User: The target is an alpha/beta fold hydrolase from Myxococcota.

Target sequence: MSMSPAVQRSDDQKPALLMLHGFALDARMWRRQVEVFSDEFRIVTVDLPGFGAQARDVGEVSPAEEVGRAMDAAGLTSAHVLAASFGAAVATDFALRFPRRVQSLSFVGPQLLGRRLGIESWNRCVSLASDGDITTAAEVWLDDPLYLGLRHDEDLFEEVRQIVLDYGGAHWTGRVTSSWLDADPAPRLKELQTPALIMSGEGDLPSFLQMAEAYAKSLPRARREIVQGAGHMVNLEVPDHFNAVVYDFLQSLSR

Starting minibinder sequence: MTNEEKLKEIIKEGKAKGKTVKQIRKAMNSFADNFLMTSGEADKWNEIKALVREFVAELEEEAAQ

The predicted pose of the binder on its target:
């Protein structure tokens, strides 16, 4: 059985790549990226508060401060950041707070705080989880259109299903809530001179496409990429293409 | 029904059901978090969070008496 190291030990002067997962997922969602990028990058994956190995009742917590702690524990003063969905909201909060710690942003299906999520299943998941029916809440979440692009690959879907089942609903039940520097960061995005890649699957939900467009229009150094044939989970649905786009972007920053 | 009225209803129902201050706080925090996630109305979310802190302090004071 493979073992997951808590901290990647890679000090061959490789640039650092920090990976922040989406809601109800955890660091395991990045496996197909870790496999490819570890040759050239120091990889740090994070389970955000309330997810994965951090699925504990911790009350109100700043995800951005926990990202900073994870970077400190790994000995990183700065990193390139790859973030999905909710993880992009966390990355944005972190970048506004500590701009010198973020070398670049690569977002896929990003959430922008201060905008309507447009996830129809959310309220039902909250209600079920609050009544103690965590397993049903997870199944309702997995039935959301967010996951449609995974359904054709049974092994992939089951892998993701297990991650969602492990989540436990901490945010839906109020056992964990997030504090933010700014719950409406859009007016401040122009302050971030950080180079950014904003990637969406063509079939992502309209709300997430709109949030991605808002990032792309507001960040001064944004590159926008739309991936045909993919939905919300681009890194899982079309990992080779996703990896090539991210790699090309990161290499462009060296030149 | 205003967000303040919704929070007061959470408190009233929690007290009627014999919930602890901790349980009532969790329900109010869940309301606040879900409000931000679904609506995206950050200014109103900040108002809700301030009210939750105020109401929790009142509940804790009542419980200490």
């Amino acid at each position: 059985m493979s073992m997951s190291p808590a901290v990647q030990r890679s000090d061959d002067q490789k640039p650092a790549l920090l990976m922040l997962h989406g809601f109800a997922l955890d660091a395991r969602m990045w496996r197909r990226q870790v496999e490819v990028f570890s040759d050239e990058f120091r990889i740090v994956t994070v389970d955000l508060p309330g997810f994965g190995a951090q699925a504990r009742d911790v009350g109100e917590v700043s995800p951005a401060e926990e990202v900073g702690r994870a970077m400190d524990a790994a000995g990183l003063t700065s990193a390139h950041v790859l973030a999905a969905s909710f993880g992009a909201a966390v990355a944005t909060d972190f970048a506004l707070r500590f701009p010198r710690r973020v070398q670049s942003l690569s977002f896929v299906g990003p959430q922008l705080l201060g905008r309507r999520l447009g996830i129809e299943s959310w309220n039902r998941c909250v209600s079920l989880a609050s009544d103690g029916d965590i397993t049903t809440a997870a199944e309702v979440w997995l039935d959301d259109p967010l996951y449609l692009g995974l359904r054709h690959d049974e092994d992939l879907f089951e892998e993701v299903r297990q991650i969602v089942l492990d989540y436990g609903g901490a945010h839906w039940t109020g056992r964990v809530t997030s504090s933010w520097l700014d719950a409406d960061p859009a007016p401040r995005l122009k302050e971030l001179q950080t180079p950014a890649l904003i990637m969406s699957g063509e079939g992502d939900l309209p709300s997430f496409l709109q949030m991605a467009e808002a990032y792309a229009k507001s960040l001064p150094r944004a590159r926008r990429e739309i991936v045909q044939g993919a939905g919300h989970m681009v890194n899982l649905e079309v990992p080779d293409h996703f990896n090539a786009v991210v790699y090309d972007f990161l290499q462009s920053l060296s030149r | 029904m205003t967000n303040e009225e919704k929070l007061k209803e959470i408190i009233k129902e929690g007290k009627a059901k014999g919930k602890t201050v901790k349980q009532i706080r969790k329900a109010m925090n869940s309301f606040a978090d879900n409000f931000l996630m679904t609506s995206g109305e950050a200014d109103k979310w900040n108002e809700i969070k301030a009210l939750v802190r105020e109401f929790v302090a009142e509940l804790e004071e009542e419980a200490a008496q």

Reply: All structures and binding changes discussed here are computational predictions, not experimental observations.

User: What happens with leucine in place of the binder's Asp33, which rests against the target's Thr177 from helix 2?

Reply: This design is a far poorer predicted binder, so the starting sequence remains the current lead. No reliable bound arrangement emerges. Leucine resembles aspartate in shape but lacks its hydrogen-bonding groups, which suggests that the spot beside Thr177 prefers a polar partner.

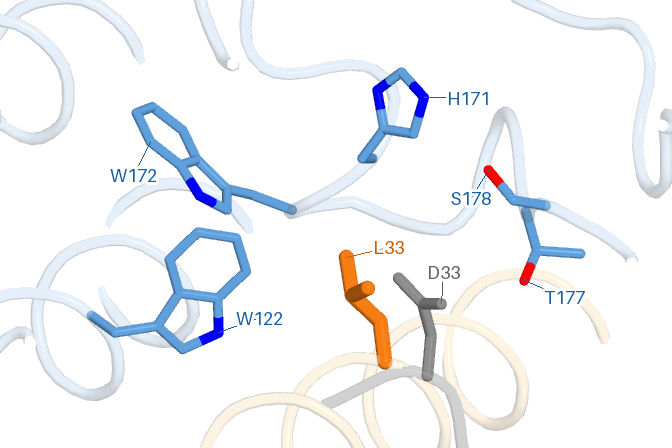
Leucine (orange) in place of binder Asp33 (gray), with target residues including Trp172, Thr177 and Ser178 in blue. Throughout, dashed lines are the polar contacts of just the one model drawn; the text follows the consensus of the predictions, so the two can differ.

User: What about threonine in place of Asp33, together with leucine in place of Gly40?

Reply: Asp33 meets target Thr177, while Gly40, in a binder loop, grazes target Gly114, Arg115 and Arg116. The predicted effect is strongly negative, and the binder cannot be placed with confidence. Losing the carboxylate or crowding the loop could be responsible, but the pair cannot separate these explanations.

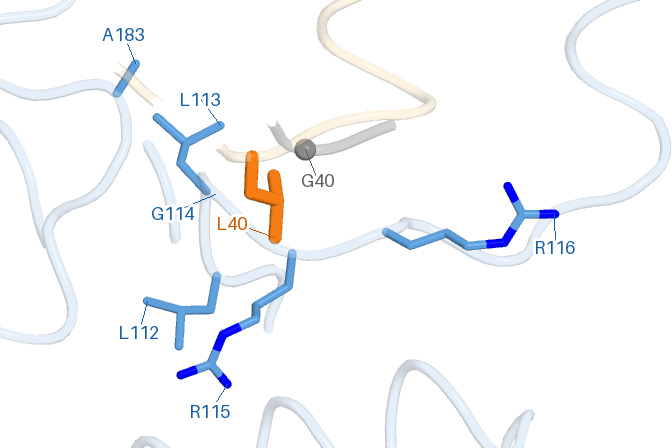
Leucine in place of Gly40, overlaid on the current lead's pose near target Gly114, Arg115 and Arg116.

User: And valine in place of Asp33, with alanine in place of Leu36?

Reply: These helix 2 residues lie against the target's Thr177 and Ala183, respectively. Changing both is predicted to impair binding severely, leaving no trustworthy contacts to inspect. Valine is nonpolar and poorly suited to helices, and alanine offers less hydrophobic surface than leucine, so either may contribute.

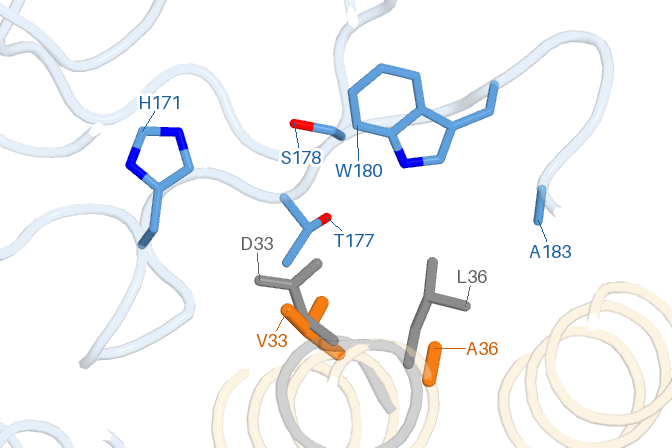
Valine in place of Asp33 and alanine in place of Leu36, overlaid on the current lead's pose near target Thr177, Trp180 and Ala183.

User: How does glutamine in place of Gly40 fare as a single mutation?

Reply: The glycine only skims the target loop from Gly114 to Arg116, and the glutamine design is expected to be a much weaker binder. Its position on the target is uncertain. Glycine may matter because it takes little room or permits a backbone turn that other residues resist.

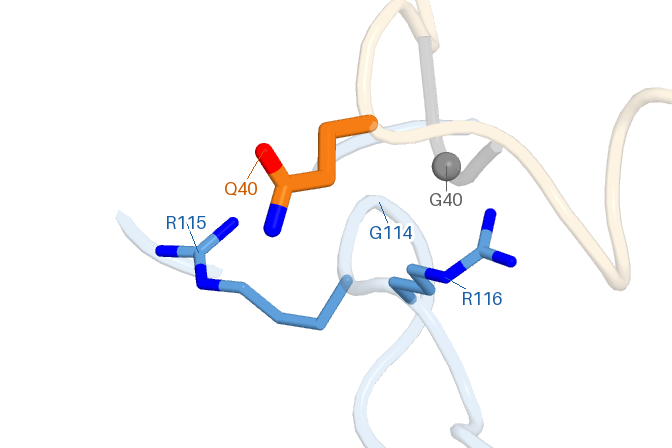
Glutamine in place of Gly40, beside target Gly114, Arg115 and Arg116.

User: Binder Leu36 leans on target Ala183. What does methionine in its place do?

Reply: The modelled interface deteriorates. Methionine gives up the Ala183 contact and only brushes target Gln111 and Leu113. Elsewhere, binder Asn29, Lys49 and Arg53 gain contacts with target Gly174, Thr177 and Glu60, respectively, without making up the difference. Leucine's branched shape probably fits here better than a flexible, unbranched chain.

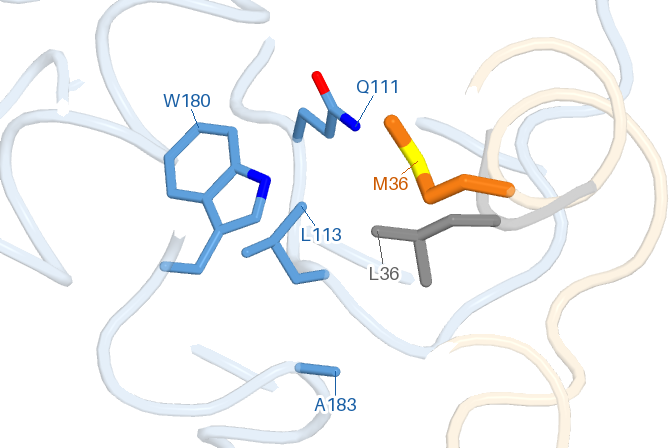
Methionine in place of Leu36, with target Gln111, Leu113, Trp180 and Ala183.

User: What about methionine in place of Ala42, in helix 3?

Reply: Ala42 sits against the target's Ala183 and Asp184. Methionine makes this a much poorer predicted binder, with no dependable model of the complex. A small side chain plausibly lets the helix approach this target loop closely, whereas a long one gets in the way.

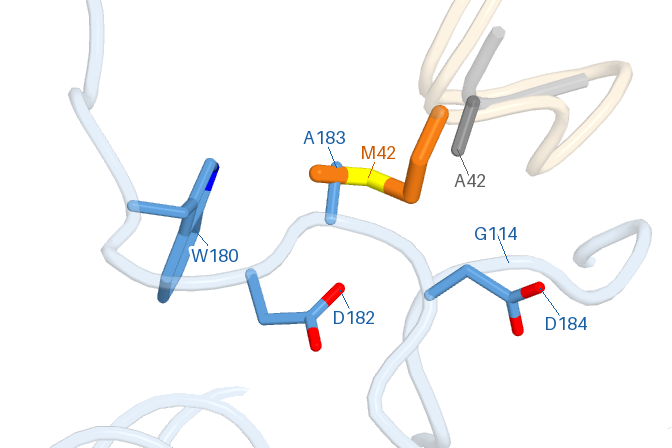
Methionine in place of Ala42, overlaid on the current lead's pose near target Trp180, Ala183 and Asp184.

User: Binder Ser39 lightly touches target Arg115 and Arg116 from helix 2. Does tryptophan in its place matter?

Reply: The predicted effect is about neutral, and the mutation is not kept. Tryptophan makes the same glancing contacts, suggesting a peripheral position with room to spare. Elsewhere, gains such as hydrogen bonds to target Thr177 may offset losses such as the salt bridge to target Glu60.

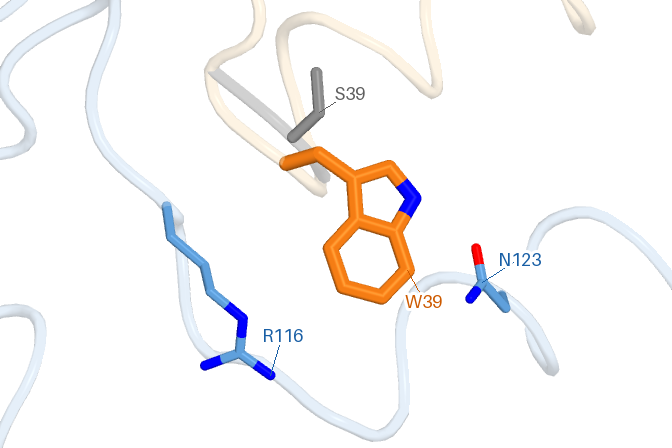
Tryptophan in place of Ser39, with target Arg116 and Asn123.

User: Suppose the design has phenylalanine in place of Leu36 and alanine in place of Ser39.

Reply: The leucine contacts target Ala183, and the serine skirts target Arg115 and Arg116. Together, the mutations are predicted to impair binding greatly, and no convincing pose is found. Since position 39 tolerates tryptophan while position 36 is sensitive even to methionine, the bulky ring is the likelier cause, though it is not tested alone.

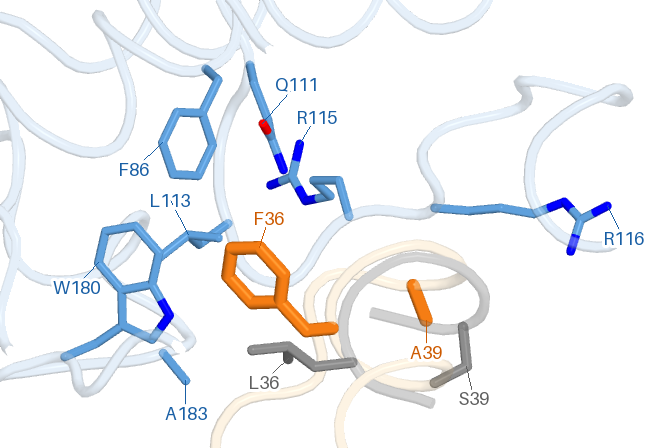
Phenylalanine in place of Leu36 and alanine in place of Ser39, overlaid on the current lead's pose near target Leu113, Arg116, Trp180 and Ala183.

User: What follows from threonine in place of Asn34, which hydrogen-bonds to target Trp122 from helix 2?

Reply: This design is a far better predicted binder and becomes the current lead. Threonine itself only grazes Trp122, Asn123 and Val126 on a target helix. Elsewhere, binder Lys22 gains a salt bridge to target Asp57, binder Asn29 settles against target Gly174, and binder Asp33 hydrogen-bonds to target Thr177. The local contacts do not explain the gain, but a more compact residue may let the whole helix seat better.

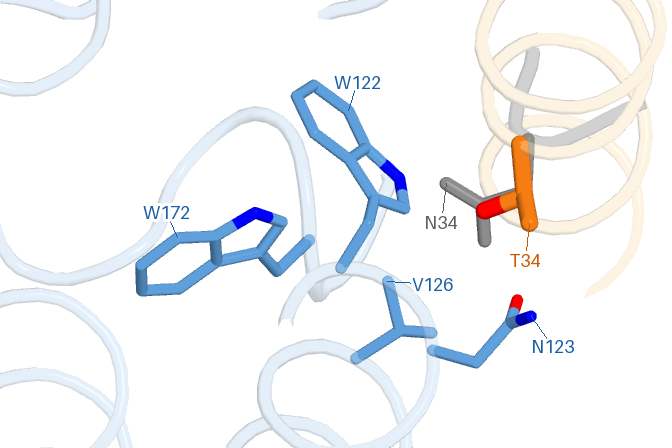
Threonine in place of Asn34, with target Trp122, Asn123, Val126 and Trp172.

User: With Thr34 kept, what about alanine in place of Leu36 and methionine in place of Lys49?

Reply: Leu36 rests on target Ala183, while Lys49, in helix 3, forms a salt bridge with target Glu60 and a hydrogen bond with target Thr177. The result is expected to be a far weaker binder, and its placement is unreliable. Methionine cannot reproduce lysine's polar interactions, and alanine shrinks a hydrophobic contact, so both losses may count.

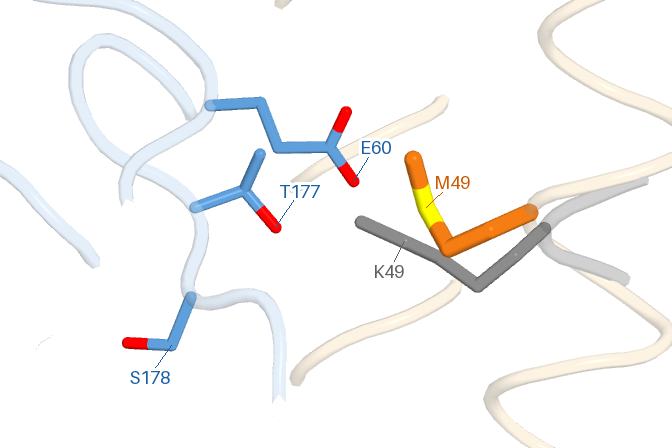
Methionine in place of Lys49, overlaid on the current lead's pose near target Glu60, Thr177 and Ser178.

User: How about asparagine in place of Lys26, plus threonine in place of Ser39?

Reply: Lys26, in helix 2, pairs with target Asp57 and lies against target Gly174 and Arg175, while Ser39 just reaches target Arg116. The predicted effect is positive, so both mutations join Thr34 in the current lead. Asn26 keeps the packing but loses the salt bridge, and Thr39 stays peripheral. Binder Arg25 now pairs with Asp57, binder Arg53 pairs with target Glu60, and binder Asn29 hydrogen-bonds to the Gly174 backbone, although binder Thr38 loses its packing against target Trp122. The rearranged polar network may explain the gain, but neither mutation can be credited alone.

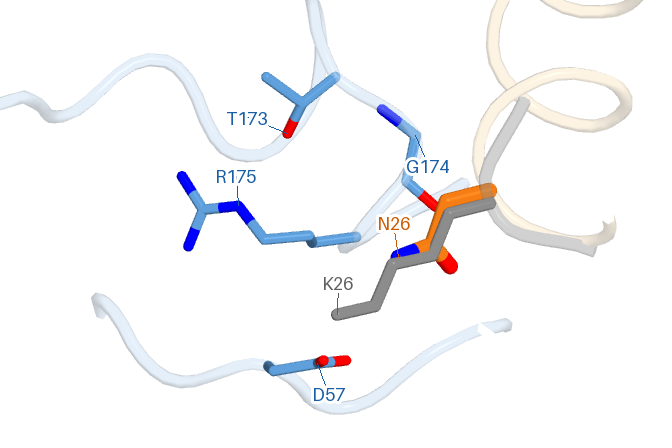
Asparagine in place of Lys26, with target Asp57, Gly174 and Arg175.

User: What does aspartate in place of that Asn26 do, next to target Gly174 and Arg175?

Reply: Predicted binding is essentially unchanged, and Asn26 stays. Aspartate preserves both contacts while bringing a negative charge near the target's Asp57. The similar shape seems sufficient, with any repulsion perhaps softened by nearby positive residues.

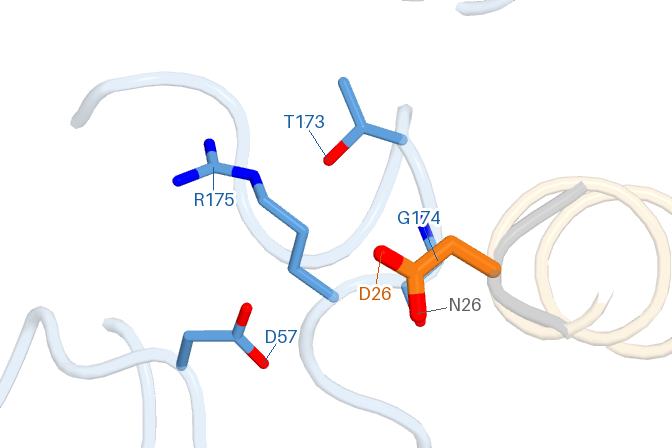
Aspartate in place of Asn26, with target Asp57, Gly174 and Arg175.

User: And tryptophan in place of Thr34?

Reply: In the current lead, Thr34 both nestles against target Trp122 and hydrogen-bonds to it. With tryptophan, the modelled interface deteriorates sharply. Those interactions give way to a hydrogen bond with target Asn123. Taken with the asparagine comparison, this suggests that a compact fit matters more here than simply making a hydrogen bond.

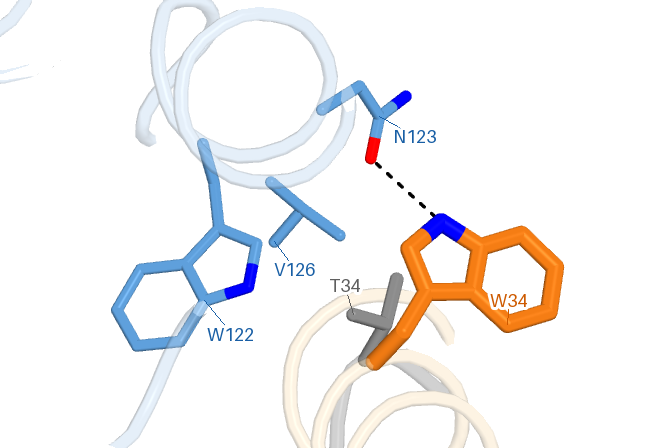
Tryptophan in place of Thr34, with target Trp122, Asn123 and Val126.

User: Binder Ser30, in helix 2, hydrogen-bonds to the backbone of target Trp172. What if alanine takes its place?

Reply: The design is expected to bind about as well as the current lead, which keeps serine. Alanine loses the bond and makes faint contact with target Val126 and the stretch from His171 to Gly174. The bond may contribute little, or alanine's preference for helices may compensate.

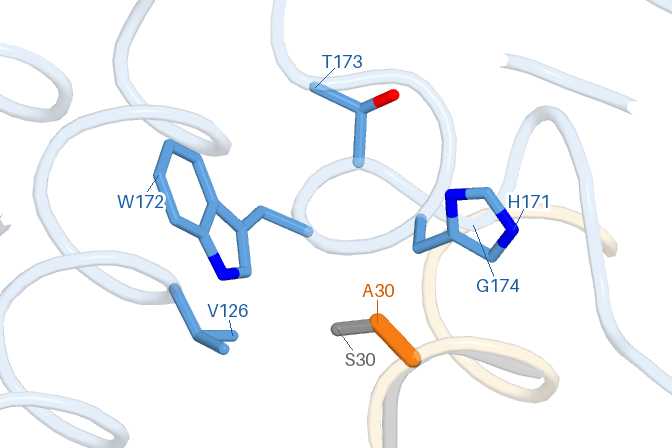
Alanine in place of Ser30, with target Val126, His171, Trp172 and Gly174.

User: What about tryptophan's smaller aromatic relative, tyrosine, in place of Gly40?

Reply: The glycine still brushes target Gly114, Arg115 and Arg116, and this mutation is predicted to impair binding. Tyrosine presses against Gly114 and hydrogen-bonds to the backbone of target Ala183, while binder Lys49 gains a bond to the backbone of target Ser178. However, binder Lys22 loses its salt bridge to target Asp57, and binder Asp33 and Leu36 lose their packing against target Thr177 and Ala183. Accommodating the ring probably shifts the binder away from more useful contacts.

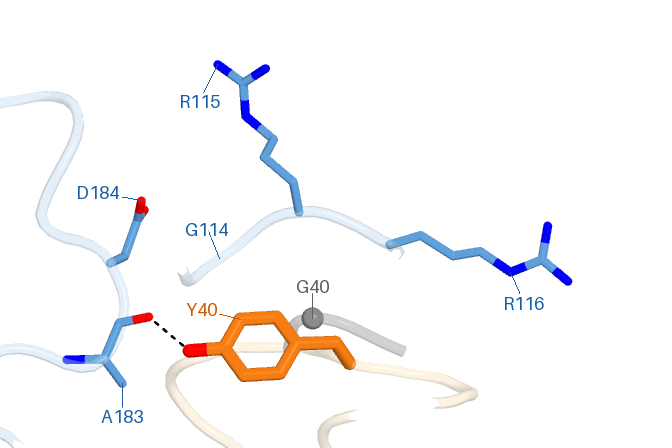
Tyrosine in place of Gly40, with target Gly114, Arg115, Arg116 and Ala183.

User: How does leucine in place of Met37 compare?

Reply: From helix 2, Met37 lies against target Leu117 and Trp122 and shares a backbone-to-backbone hydrogen bond with Leu117. The predicted effect is roughly neutral, so methionine stays. Leucine retains these interactions, though binder Asp33 loses its packing against target Thr177. Either hydrophobic side chain appears to suit this patch.

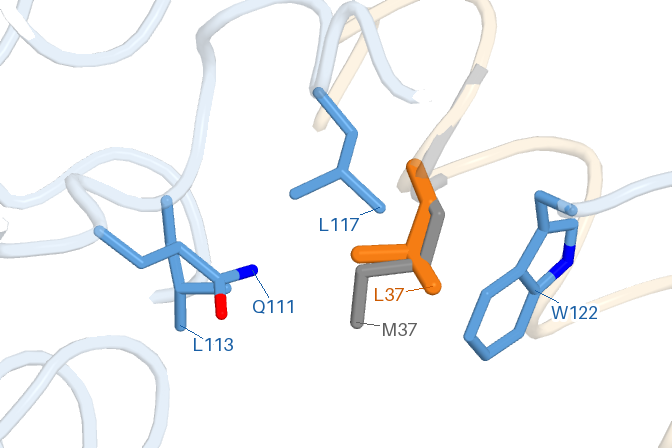
Leucine in place of Met37, with target Leu113, Leu117 and Trp122.

User: Which design comes out best overall?

Reply: It has asparagine in place of Lys26, threonine in place of Asn34 and threonine in place of Ser39, and it is a far better predicted binder than the start.

Final sequence: MTNEEKLKEIIKEGKAKGKTVKQIRNAMNSFADTFLMTTGEADKWNEIKALVREFVAELEEEAAQ

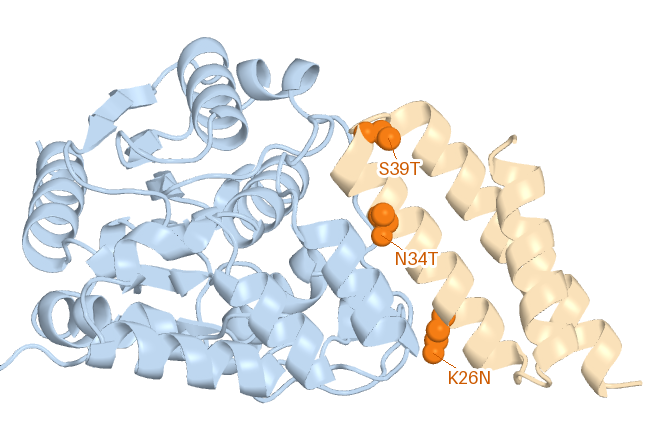
The final complex, with the target pale blue, the binder pale orange and the side chains that differ from the start as orange spheres.

User: What does this target want from a binder?

Reply: The predictions favor close-fitting side chains on binder helices 2 and 3: aspartate at 33 for target Thr177, compact threonine at 34 for target Trp122, leucine at 36 and small alanine at 42 for target Ala183, and methionine or leucine at 37 for target Leu117 and Trp122. Binder Trp45 covers target Trp180 and Ala183, though no mutation tests it.

Around this core, the modelled interface pairs binder Lys22 and Arg25 with target Asp57, and binder Lys49 and Arg53 with target Glu60, while binder Asn26 and Asn29 meet the target loop at Gly174. Binder positions 26, 30 and 39 allow some variation.

The predictions favor keeping the binder's Gly40 and avoiding a hydrophobic residue at 33, bulk at 34 or 42, and replacement of Leu36.